Editing a nanobody against a clostridial DUF4258 protein

The target is a DUF4258 domain-containing protein from Clostridia, and the sequence used here may represent just one domain of it. The binding site spreads across strands, adjoining loops and parts of helices, offering backbone groups for hydrogen bonding beside nonpolar and charged side chains.

Target sequence: MNQHGEYISLKVRFTFHAKKQMIERGIPEELVREAITNPGQVISQKTDISIFQILYRKDEKDYLLCVVARLQGELWLILTVYKTSKIKKYWGDHF

The binder is a nanobody (VHH) with three binding loops, CDR1, CDR2 and CDR3. Its starting sequence is: EVQLVESGGGLVQAGGSLGLSCSASGLTLVPIAMGWYRQAPGKQREFVARIKYDGTTNYADTVKGRFTISRDNAKNTVYLQMNSLKPEDTAVYYCSSAYGINTEYWGQGTLVTVSS

Here is the predicted structure of the unmutated complex.
């Protein structure tokens, strides 16, 4: 289907800090890759730094995943990853 | 793989009511928006109603005041309550579900026929 068809294949690399955060918070790598590939919202912080956001469910609770990444050519370097249940506070008009 | 299952279509007399539902499954992701479109024979598909995760709704002018969209976030399910139905509402109704800016999934459609 269109949502898994010919999408832009972006390379993703993780910093040590991001990997540590993912382990500590139980955030699987494939979820972070999904946020980069098909974000619900993208917030530009700087020319080369963006926050990618998606909604996901874990243990019957909804979370907003926030992935902070730097663009380096065709590669997204994941700087940090966090989640919040305060979805309405951080959800923009793009939805 | 995401699956959207619509239900509730059928034949109804003008002035009557009908409720549609659509459940999204297949991913741990949560839809950021869900909605309904419709297509009458020989016409283009048209927007009917949309509801965001935060409950914000939007309706086509032709259905405002008669149709109500709602969602159950826990079930990833969207509902369309259709009241004061008219023959002009006859169409195949399609559920839609969006998980991101690059993705939107569609159901197979459910037929609503409103007889005069």
């Amino acid at each position: 289907m269109n949502q898994h068809g010919e999408y832009i294949s972006l390379k993703v690399r993780f910093t040590f800090h991001a990997k540590k955060q993912m382990i500590e918070r139980g955030i699987p790598e494939e979820l972070v890759r999904e946020a980069i590939t098909n974000p619900g919202q993208v917030i530009s912080q700087k020319t080369d730094i963006s926050i990618f956001q998606i909604l996901y469910r874990k243990d019957e609770k909804d979370y907003l995943l926030c992935v902070v990444a730097r663009l380096q050519g065709e590669l997204w370097l994941i700087l940090t990853v966090y989640k919040t249940s305060k979805i309405k506070k951080y959800w923009g008009d793009h939805f | 793989e995401v699956q959207l299952v619509e239900s509730g279509g059928g034949l109804v007399q003008a002035g009557g009511s009908l409720g549609l539902s659509c459940s999204a499954s297949g991913l741990t992701l949560v839809p950021i928006a869900m909605g309904w479109y419709r297509q009458a024979p020989g016409k283009q598909r048209e927007f009917v109603a949309r509801i965001k995760y935060d409950g914000t709704t939007n309706y086509a002018d032709t259905v405002k005041g008669r149709f109500t969209i709602s969602r159950d976030n826990a079930k990833n399910t969207v509902y369309l309550q259709m009241n004061s139905l008219k023959p002009e509402d006859t169409a195949v109704y399609y559920c839609s579900s969006a998980y991101g800016i690059n993705t939107e999934y569609w159901g197979q459609g459910t037929l609503v026929t409103v007889s005069s």

Residues are numbered sequentially along each chain, without an antibody numbering scheme. All structures and outcomes here are computed predictions, and real binding may differ.

In the starting design, CDR1 lies along a target strand, with binder Thr28 and Val30 making backbone hydrogen bonds to target Arg57 and Leu55, respectively. CDR2 reaches target Asp62 and Phe95, while CDR3 follows the loop around target Asn38 and Pro39. Each mutant is made from the current lead, the best design so far, and compared with it. Edits always refer to the binder.

The first mutant is p.Thr28Asp + p.Ile101Val. Thr28 pairs with the backbone of target Arg57, and Ile101 in CDR3 both hydrogen-bonds to and rests against target Pro39. Swapping in these edits is predicted to leave the nanobody a weaker binder, so the starting design remains the lead. Both new residues keep the old contacts, which therefore do not explain the loss.

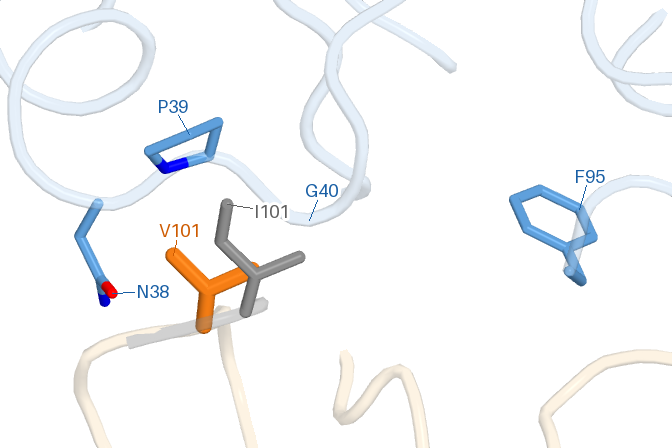
The p.Ile101Val edit, with the old side chain in gray, the new one in orange, and target Asn38, Pro39, Gly40 and Phe95 in blue. The close-ups each come from a single predicted structure, whose polar contacts are dashed; the text goes by what most predictions agree on, which may be fewer bonds.

The mutant p.Thr28Glu + p.Val30Met changes both CDR1 residues that pair with the target strand. Val30 also nestles among target Leu55, Tyr56, Arg57 and Asp62. Given these edits, the binder is expected to bind far worse, and they are dropped. No reliable binding pose emerges. Valine is compact and favors an extended backbone, so it may suit this spot better than a long methionine, though the glutamate could also contribute.

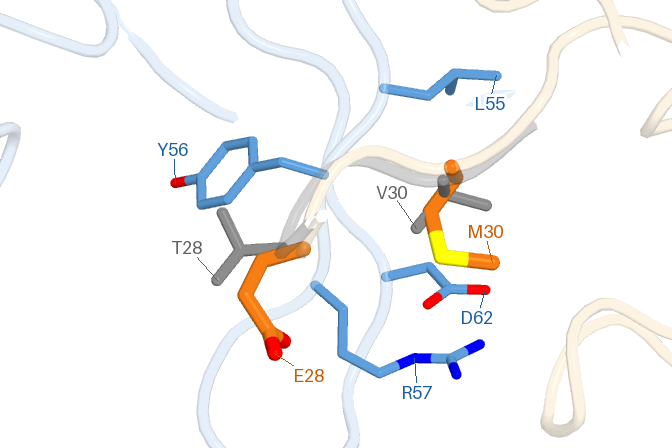
The p.Val30Met + p.Thr28Glu edits beside target Leu55, Tyr56, Arg57 and Asp62.

At the end of CDR3, p.Glu104Leu + p.Tyr105His replaces a glutamate that grazes target Gln3 and a tyrosine that lies against it. With these edits in place, the target is predicted to be engaged about as well as by the current lead, which stays. Neither new residue keeps a steady contact, suggesting that touching target Gln3 is worth little.

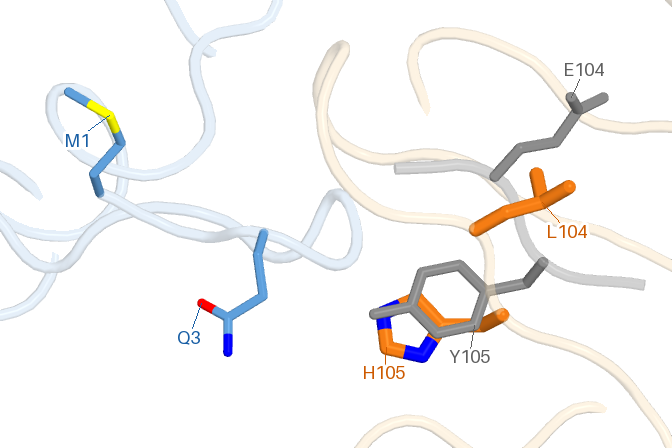
The p.Glu104Leu + p.Tyr105His edits with target Met1 and Gln3.

Next comes p.Tyr53Phe + p.Ile101Val. Tyr53 in CDR2 contacts target Leu55, Asp62 and Ile87 and hydrogen-bonds to that aspartate, while binder Ile101 sits on target Pro39. This mutant's modelled grip is far looser than before, and it is set aside. Its placement on the target is uncertain. Phenylalanine lacks the hydroxyl that can bond to a carboxylate, a plausible cost, although the valine has already appeared in a weaker mutant.

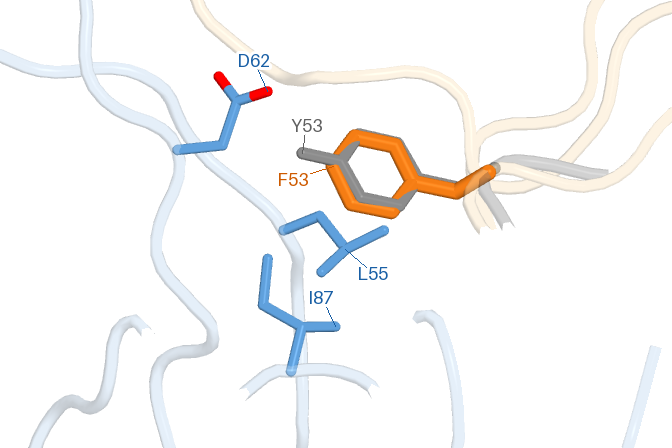
The p.Tyr53Phe edit among target Leu55, Asp62 and Ile87.

In p.Leu29Phe + p.Thr103Asn, the old CDR1 leucine leans on target Glu34, and the old CDR3 threonine hydrogen-bonds to target Asn38. The swap is predicted to leave a weaker binder and is not kept. Phe29 spreads over target Leu31, Glu34, Ala35 and Ile54 through Tyr56, and binder Asn103 bonds to the backbone of target Asn38 and Pro39. However, the pose shifts, breaking hydrogen bonds from binder Thr28 and Asn73 to target Arg57 and from binder Tyr53 to target Asp62. The added packing apparently does not repay those losses.

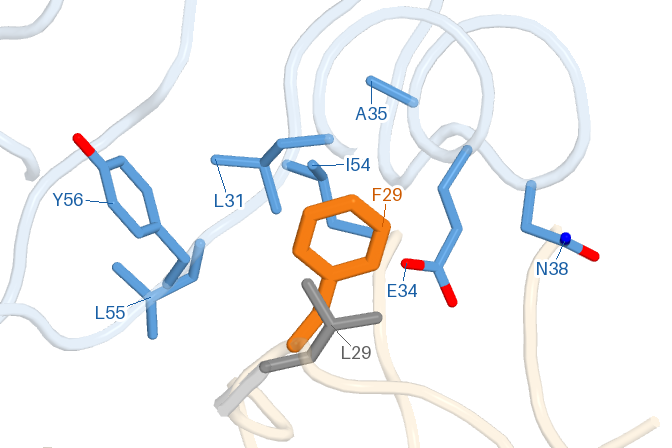
The p.Leu29Phe edit with target residues including Leu31, Glu34, Ile54 and Tyr56.

The mutant p.Pro31Ala + p.Glu104Arg alters two residues at the fringe: Pro31 in CDR1 brushes target Leu55, as binder Glu104 does target Gln3. If the binder is given this pair, it is expected to bind far worse, so the lead stands. No convincing complex is found. Such light contacts cannot explain the drop; losing proline's rigidity or reversing a charge might.

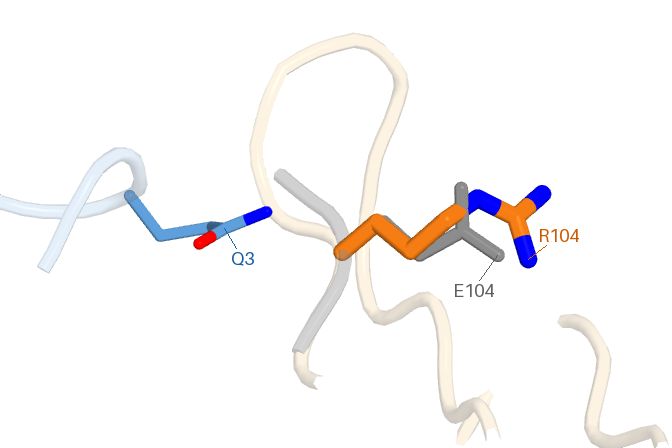
The p.Glu104Arg edit near target Gln3, with the mutant laid onto the earlier design's pose.

The pair p.Leu29Met + p.Ile32Thr lies within CDR1. Leu29 touches target Glu34, and binder Ile32 touches target Gly40, Leu55, Trp91 and Phe95. With these edits in place, predicted engagement is worse than with the current lead, which is retained. Met29 adds a contact with target Ile54, while binder Thr32 keeps only target Leu55 and Phe95. A hydroxyl may sit poorly among those nonpolar groups, or the flexible methionine may be costly to immobilize.

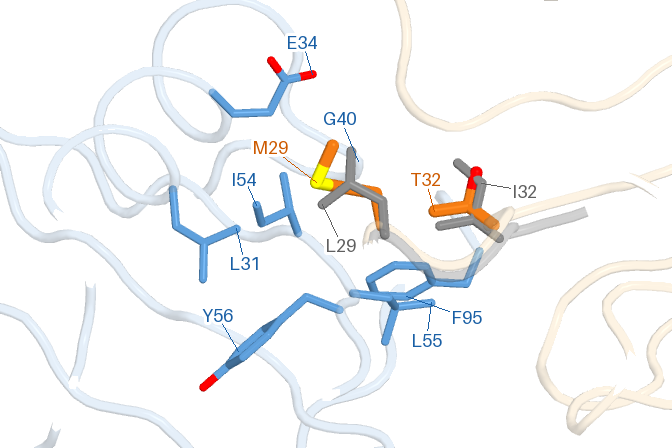
The p.Leu29Met + p.Ile32Thr edits near target Glu34, Gly40, Ile54, Leu55 and Phe95.

Also in CDR1, p.Val30Ser + p.Pro31Arg replaces the valine seated on target Leu55 through Arg57 and the proline that skims target Leu55. The computed grip is much looser than before, and the edits are discarded. The binder finds no well-defined position. A small polar serine probably gives up valine's packing, and removing the proline may also slacken the loop.

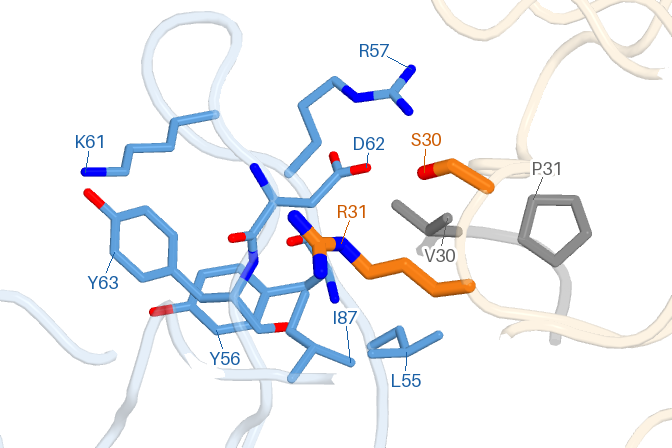
The p.Val30Ser + p.Pro31Arg edits laid onto the earlier design's pose, near target Leu55, Tyr56, Arg57 and Asp62.

The mutant p.Thr28Asp + p.Ala33Lys changes the backbone partner of target Arg57 and a CDR1 alanine with no steady target contact. Swapping in these edits is predicted to make the nanobody a stronger binder, and it becomes the current lead. Asp28 keeps the backbone bond, and Lys33 makes no lasting contact. Elsewhere, target Phe95 now meets binder Asp54 instead of binder Ile32. A negative charge near target Arg57 could help, but Asp28 also appeared in a weaker mutant, and the contacts do not clearly explain the gain.

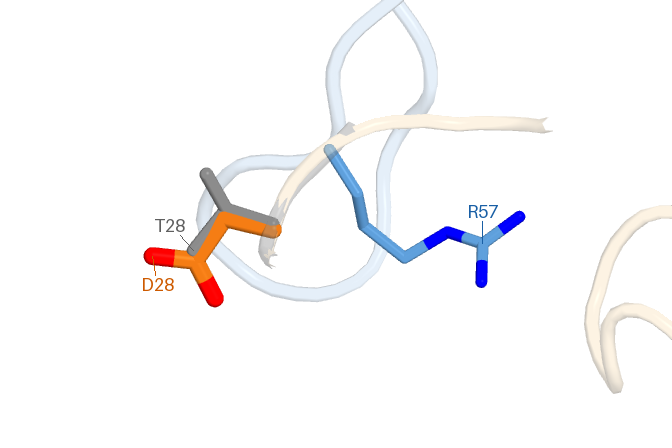
The p.Thr28Asp edit beside target Arg57.

On this new lead, p.Ile32Gly + p.Tyr99Asn trims two large side chains. Ile32 contacts target Gly40, Leu55 and Trp91, whereas Tyr99 in CDR3 only grazes target Asn38 and Gly40. Given these edits, the binder is expected to bind better, and both are carried forward. Asn99 hydrogen-bonds to target Glu34 and the backbone of target Asn38, and it fits against target Ile54. Binder Gly32 makes only faint contact, but binder Leu27, Leu29 and Lys33 gain packing against target Glu34, Leu31 and His94, respectively. Binder Asn102 loses its bonds to target Thr37 and Asn38. Less bulk may let the loops settle while asparagine satisfies polar groups, though neither edit can be credited alone.

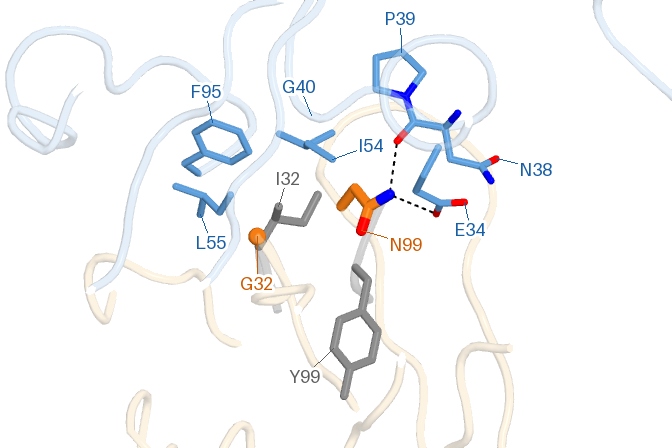
The p.Ile32Gly + p.Tyr99Asn edits with target Glu34, Asn38, Gly40, Ile54 and Leu55.

The mutant p.Val30Phe + p.Gly100Ser enlarges the valine on target Leu55 through Arg57 and a CDR3 glycine lightly touching target Pro39, Gly40, His94 and Phe95. With both in place, the target is predicted to be engaged far worse than by the current lead, so neither is kept. No dependable pose results. Either position may lack room for more atoms.

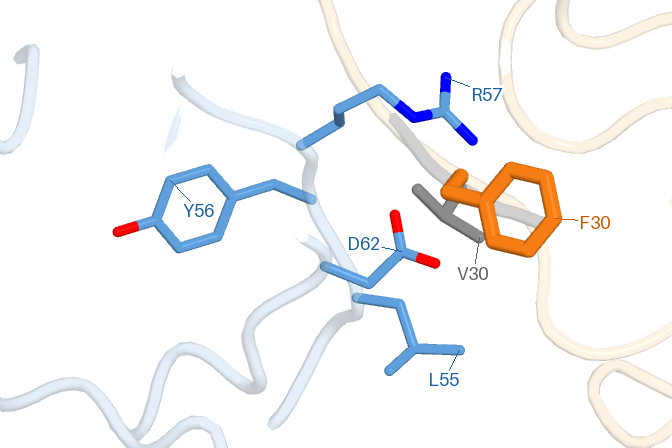
The p.Val30Phe edit against target Leu55, Tyr56, Arg57 and Asp62.

In p.Gly32Pro + p.Lys33Tyr, the old glycine skims target Leu55, His94 and Phe95, and the old lysine rests on target His94. This mutant's predicted grip is far looser, and the lead is unchanged. Its contacts cannot be assigned with confidence. Proline may forbid a backbone shape that glycine allows, while tyrosine trades a flexible, charged side chain for a bulky ring.

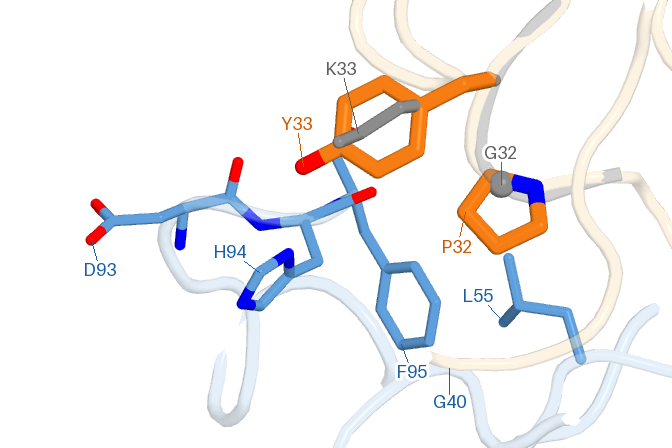
The p.Gly32Pro + p.Lys33Tyr edits laid onto the earlier design's pose, near target Leu55, His94 and Phe95.

Next is p.Asp54Tyr + p.Tyr105Leu. In the current lead, Asp54 of CDR2 lies against target Trp91 and Phe95 and pairs with the latter's backbone, while binder Tyr105 now hydrogen-bonds to target Glu34. The swap is predicted to leave a much weaker binder and is rejected. Tyr54 contacts target Ile87 and Lys88 instead, binder Leu105 has no steady partner, and the recently gained CDR1 packing disappears despite some new contacts elsewhere. Losing holds on both sides of the site probably matters. Tyr105 was replaceable earlier, but it then lacked the bond to target Glu34.

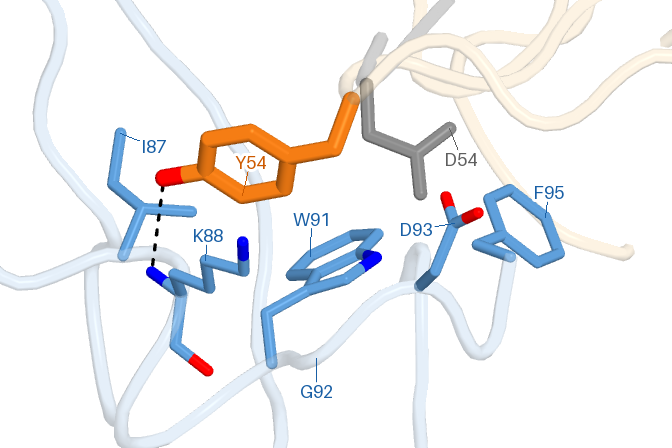
The p.Asp54Tyr edit with target Ile87, Lys88, Trp91 and Phe95.

Within CDR3, p.Asn99Leu + p.Ile101Pro replaces the asparagine bonded to target Glu34 and Asn38 and the isoleucine whose backbone now pairs with target Pro39 and Gly40. If given these edits, the binder is expected to bind far worse, so the lead holds. Leu99 merely brushes target Gly40 and Phe95, and binder Pro101 rests on the same residues without hydrogen bonding. The likely reason is that leucine has no polar side chain and proline has no backbone NH to donate.

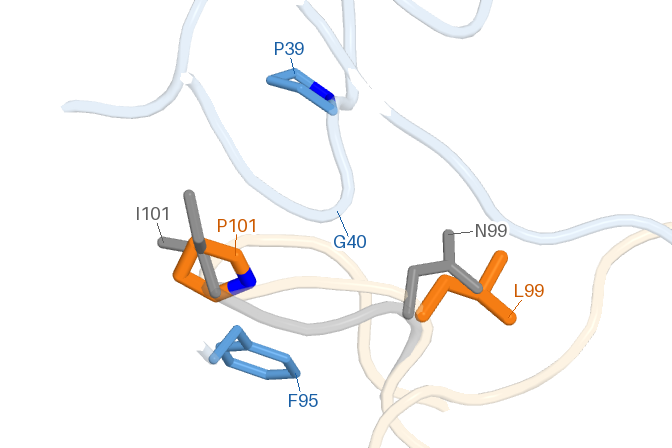
The p.Asn99Leu + p.Ile101Pro edits near target Pro39, Gly40 and Phe95, with the old binder laid onto the new pose.

The mutant p.Tyr53Phe + p.Asn99Leu changes the tyrosine bonded to target Asp62 and the asparagine bonded to target Glu34 and Asn38. With this pair in place, modelled engagement is far worse than with the current lead, and it is dropped. No clear binding arrangement appears. Each edit removes a hydrogen-bond donor facing a target carboxylate, which may explain why mutants carrying either fare poorly.

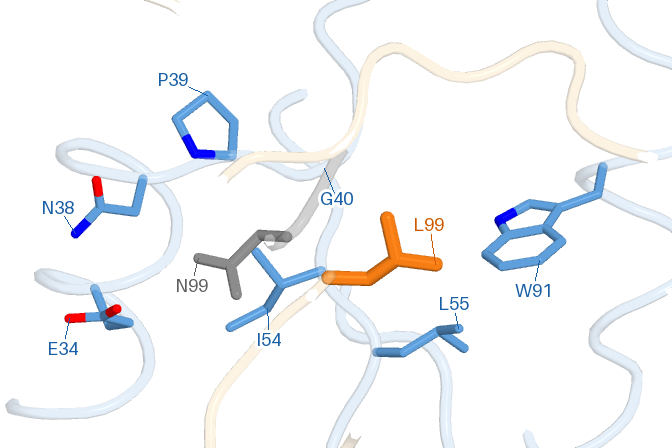
The p.Asn99Leu edit among target Glu34, Asn38, Pro39, Gly40 and Ile54.

In p.Val30Phe + p.Asn99Asp, the valine on target Leu55 through Arg57 becomes aromatic, and the amide facing target Glu34 and Asn38 becomes an acid. The predicted grip is far looser than before, and the lead stays. The pose is unresolved. Aspartate matches asparagine in size, but its charged side chain cannot donate hydrogen bonds and may repel target Glu34, while phenylalanine may crowd the strand.

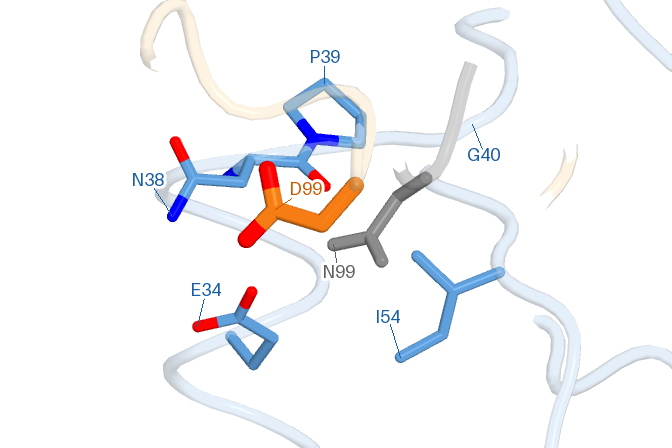
The p.Asn99Asp edit laid onto the earlier design's pose, beside target Glu34, Asn38 and Ile54.

The mutant p.Asn99Met + p.Gly100Leu alters the same hydrogen-bonding asparagine and the adjacent glycine, which lies close to target Pro39 and Gly40. Swapping in these edits is predicted to leave a far weaker binder, and they are not adopted. The binder cannot be placed reliably. Methionine cannot reproduce the amide's bonds, and leucine may keep CDR3 from approaching the target loop.

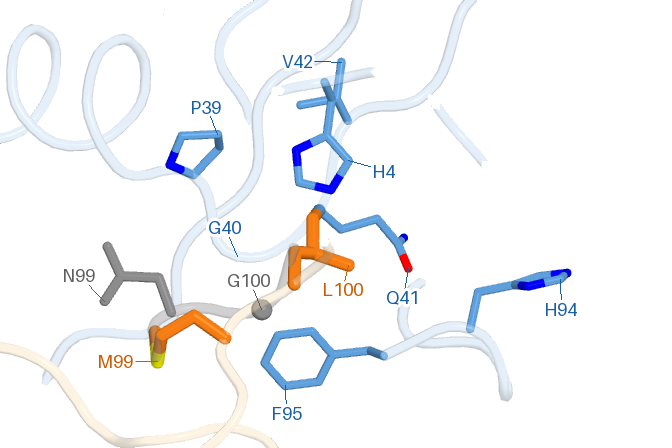
The p.Asn99Met + p.Gly100Leu edits with target Pro39, Gly40, Gln41, His94 and Phe95.

The related p.Asn99Lys + p.Gly100Leu puts a positive charge where asparagine meets target Glu34, again replacing the glycine near target Pro39. Given this pair, the binder is expected to bind far worse, leaving the lead as it is. No trustworthy pose is obtained. Lysine could in principle pair with the glutamate, but it may be too long, or the leucine may mask any benefit.

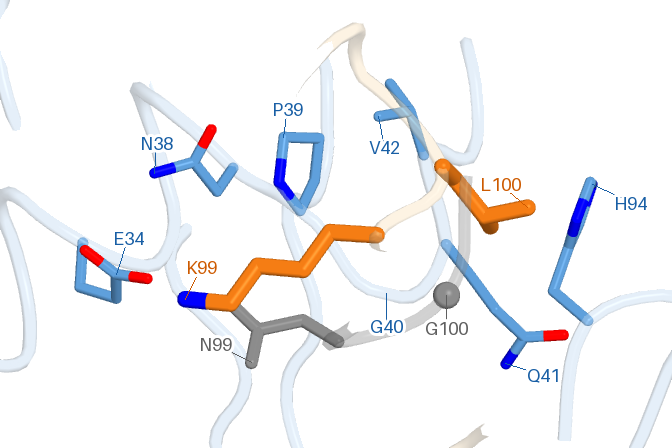
The p.Asn99Lys + p.Gly100Leu edits laid onto the earlier design's pose, near target Glu34, Asn38, Pro39 and Gly40.

The mutant p.Gly32Thr + p.Gly100Leu adds side chains to two glycines that both lightly touch target His94 and Phe95. With these in place, the target is predicted to be engaged far worse than by the current lead, and neither is kept. The complex is poorly defined even though binder Asn99 remains, which suggests that at least one glycine is needed for its small size or backbone freedom.

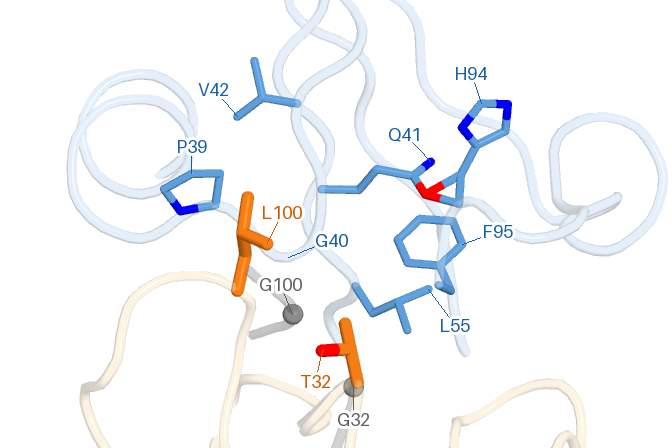
The p.Gly32Thr + p.Gly100Leu edits among target Pro39, Gly40, Leu55, His94 and Phe95.

The best design overall carries p.Thr28Asp + p.Ile32Gly + p.Ala33Lys + p.Tyr99Asn. It is predicted to bind better than the starting design, and its interface is modelled with moderate confidence.

Final sequence: EVQLVESGGGLVQAGGSLGLSCSASGLDLVPGKMGWYRQAPGKQREFVARIKYDGTTNYADTVKGRFTISRDNAKNTVYLQMNSLKPEDTAVYYCSSANGINTEYWGQGTLVTVSS

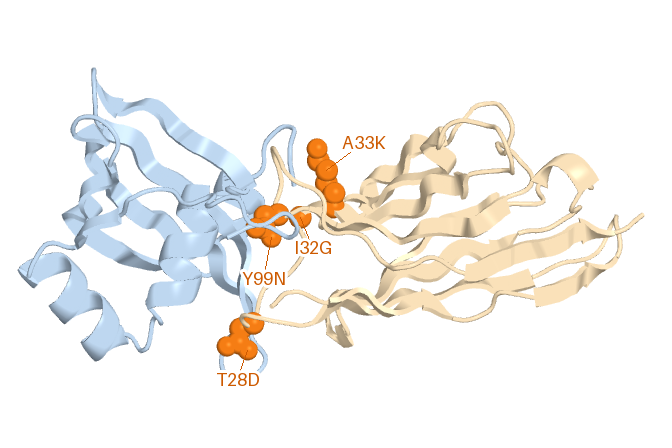
The whole final complex, with the target in pale blue, the binder in pale orange and the side chains that differ from the start as orange spheres.

Against this target, the predictions favor a binder that preserves backbone pairing in two places: binder positions 28 and 30 with target Arg57 and Leu55, and binder position 101 with target Pro39 and Gly40. Branched nonpolar residues, valine at 30 and isoleucine at 101, suit that arrangement, and framework Asn73, Ala74 and Asn76 also hold target Arg57. The target's acidic groups appear to want hydrogen-bond donors, with binder Tyr53 facing target Asp62 and binder Asn99 and Tyr105 facing target Glu34. Binder Leu27 and Leu29 cover the target helix, binder Lys33, Lys52 and Asp54 meet its C-terminal loop, and glycines at binder positions 32 and 100 seem to allow a close fit.

The predictions disfavor larger or polar replacements for binder Val30, side chains at position 100, proline at 32 or 101, loss of the donors at 53 and 99, and extra packing gained at the expense of existing hydrogen bonds. Because every mutant carries two edits, each of these single-position preferences remains an inference.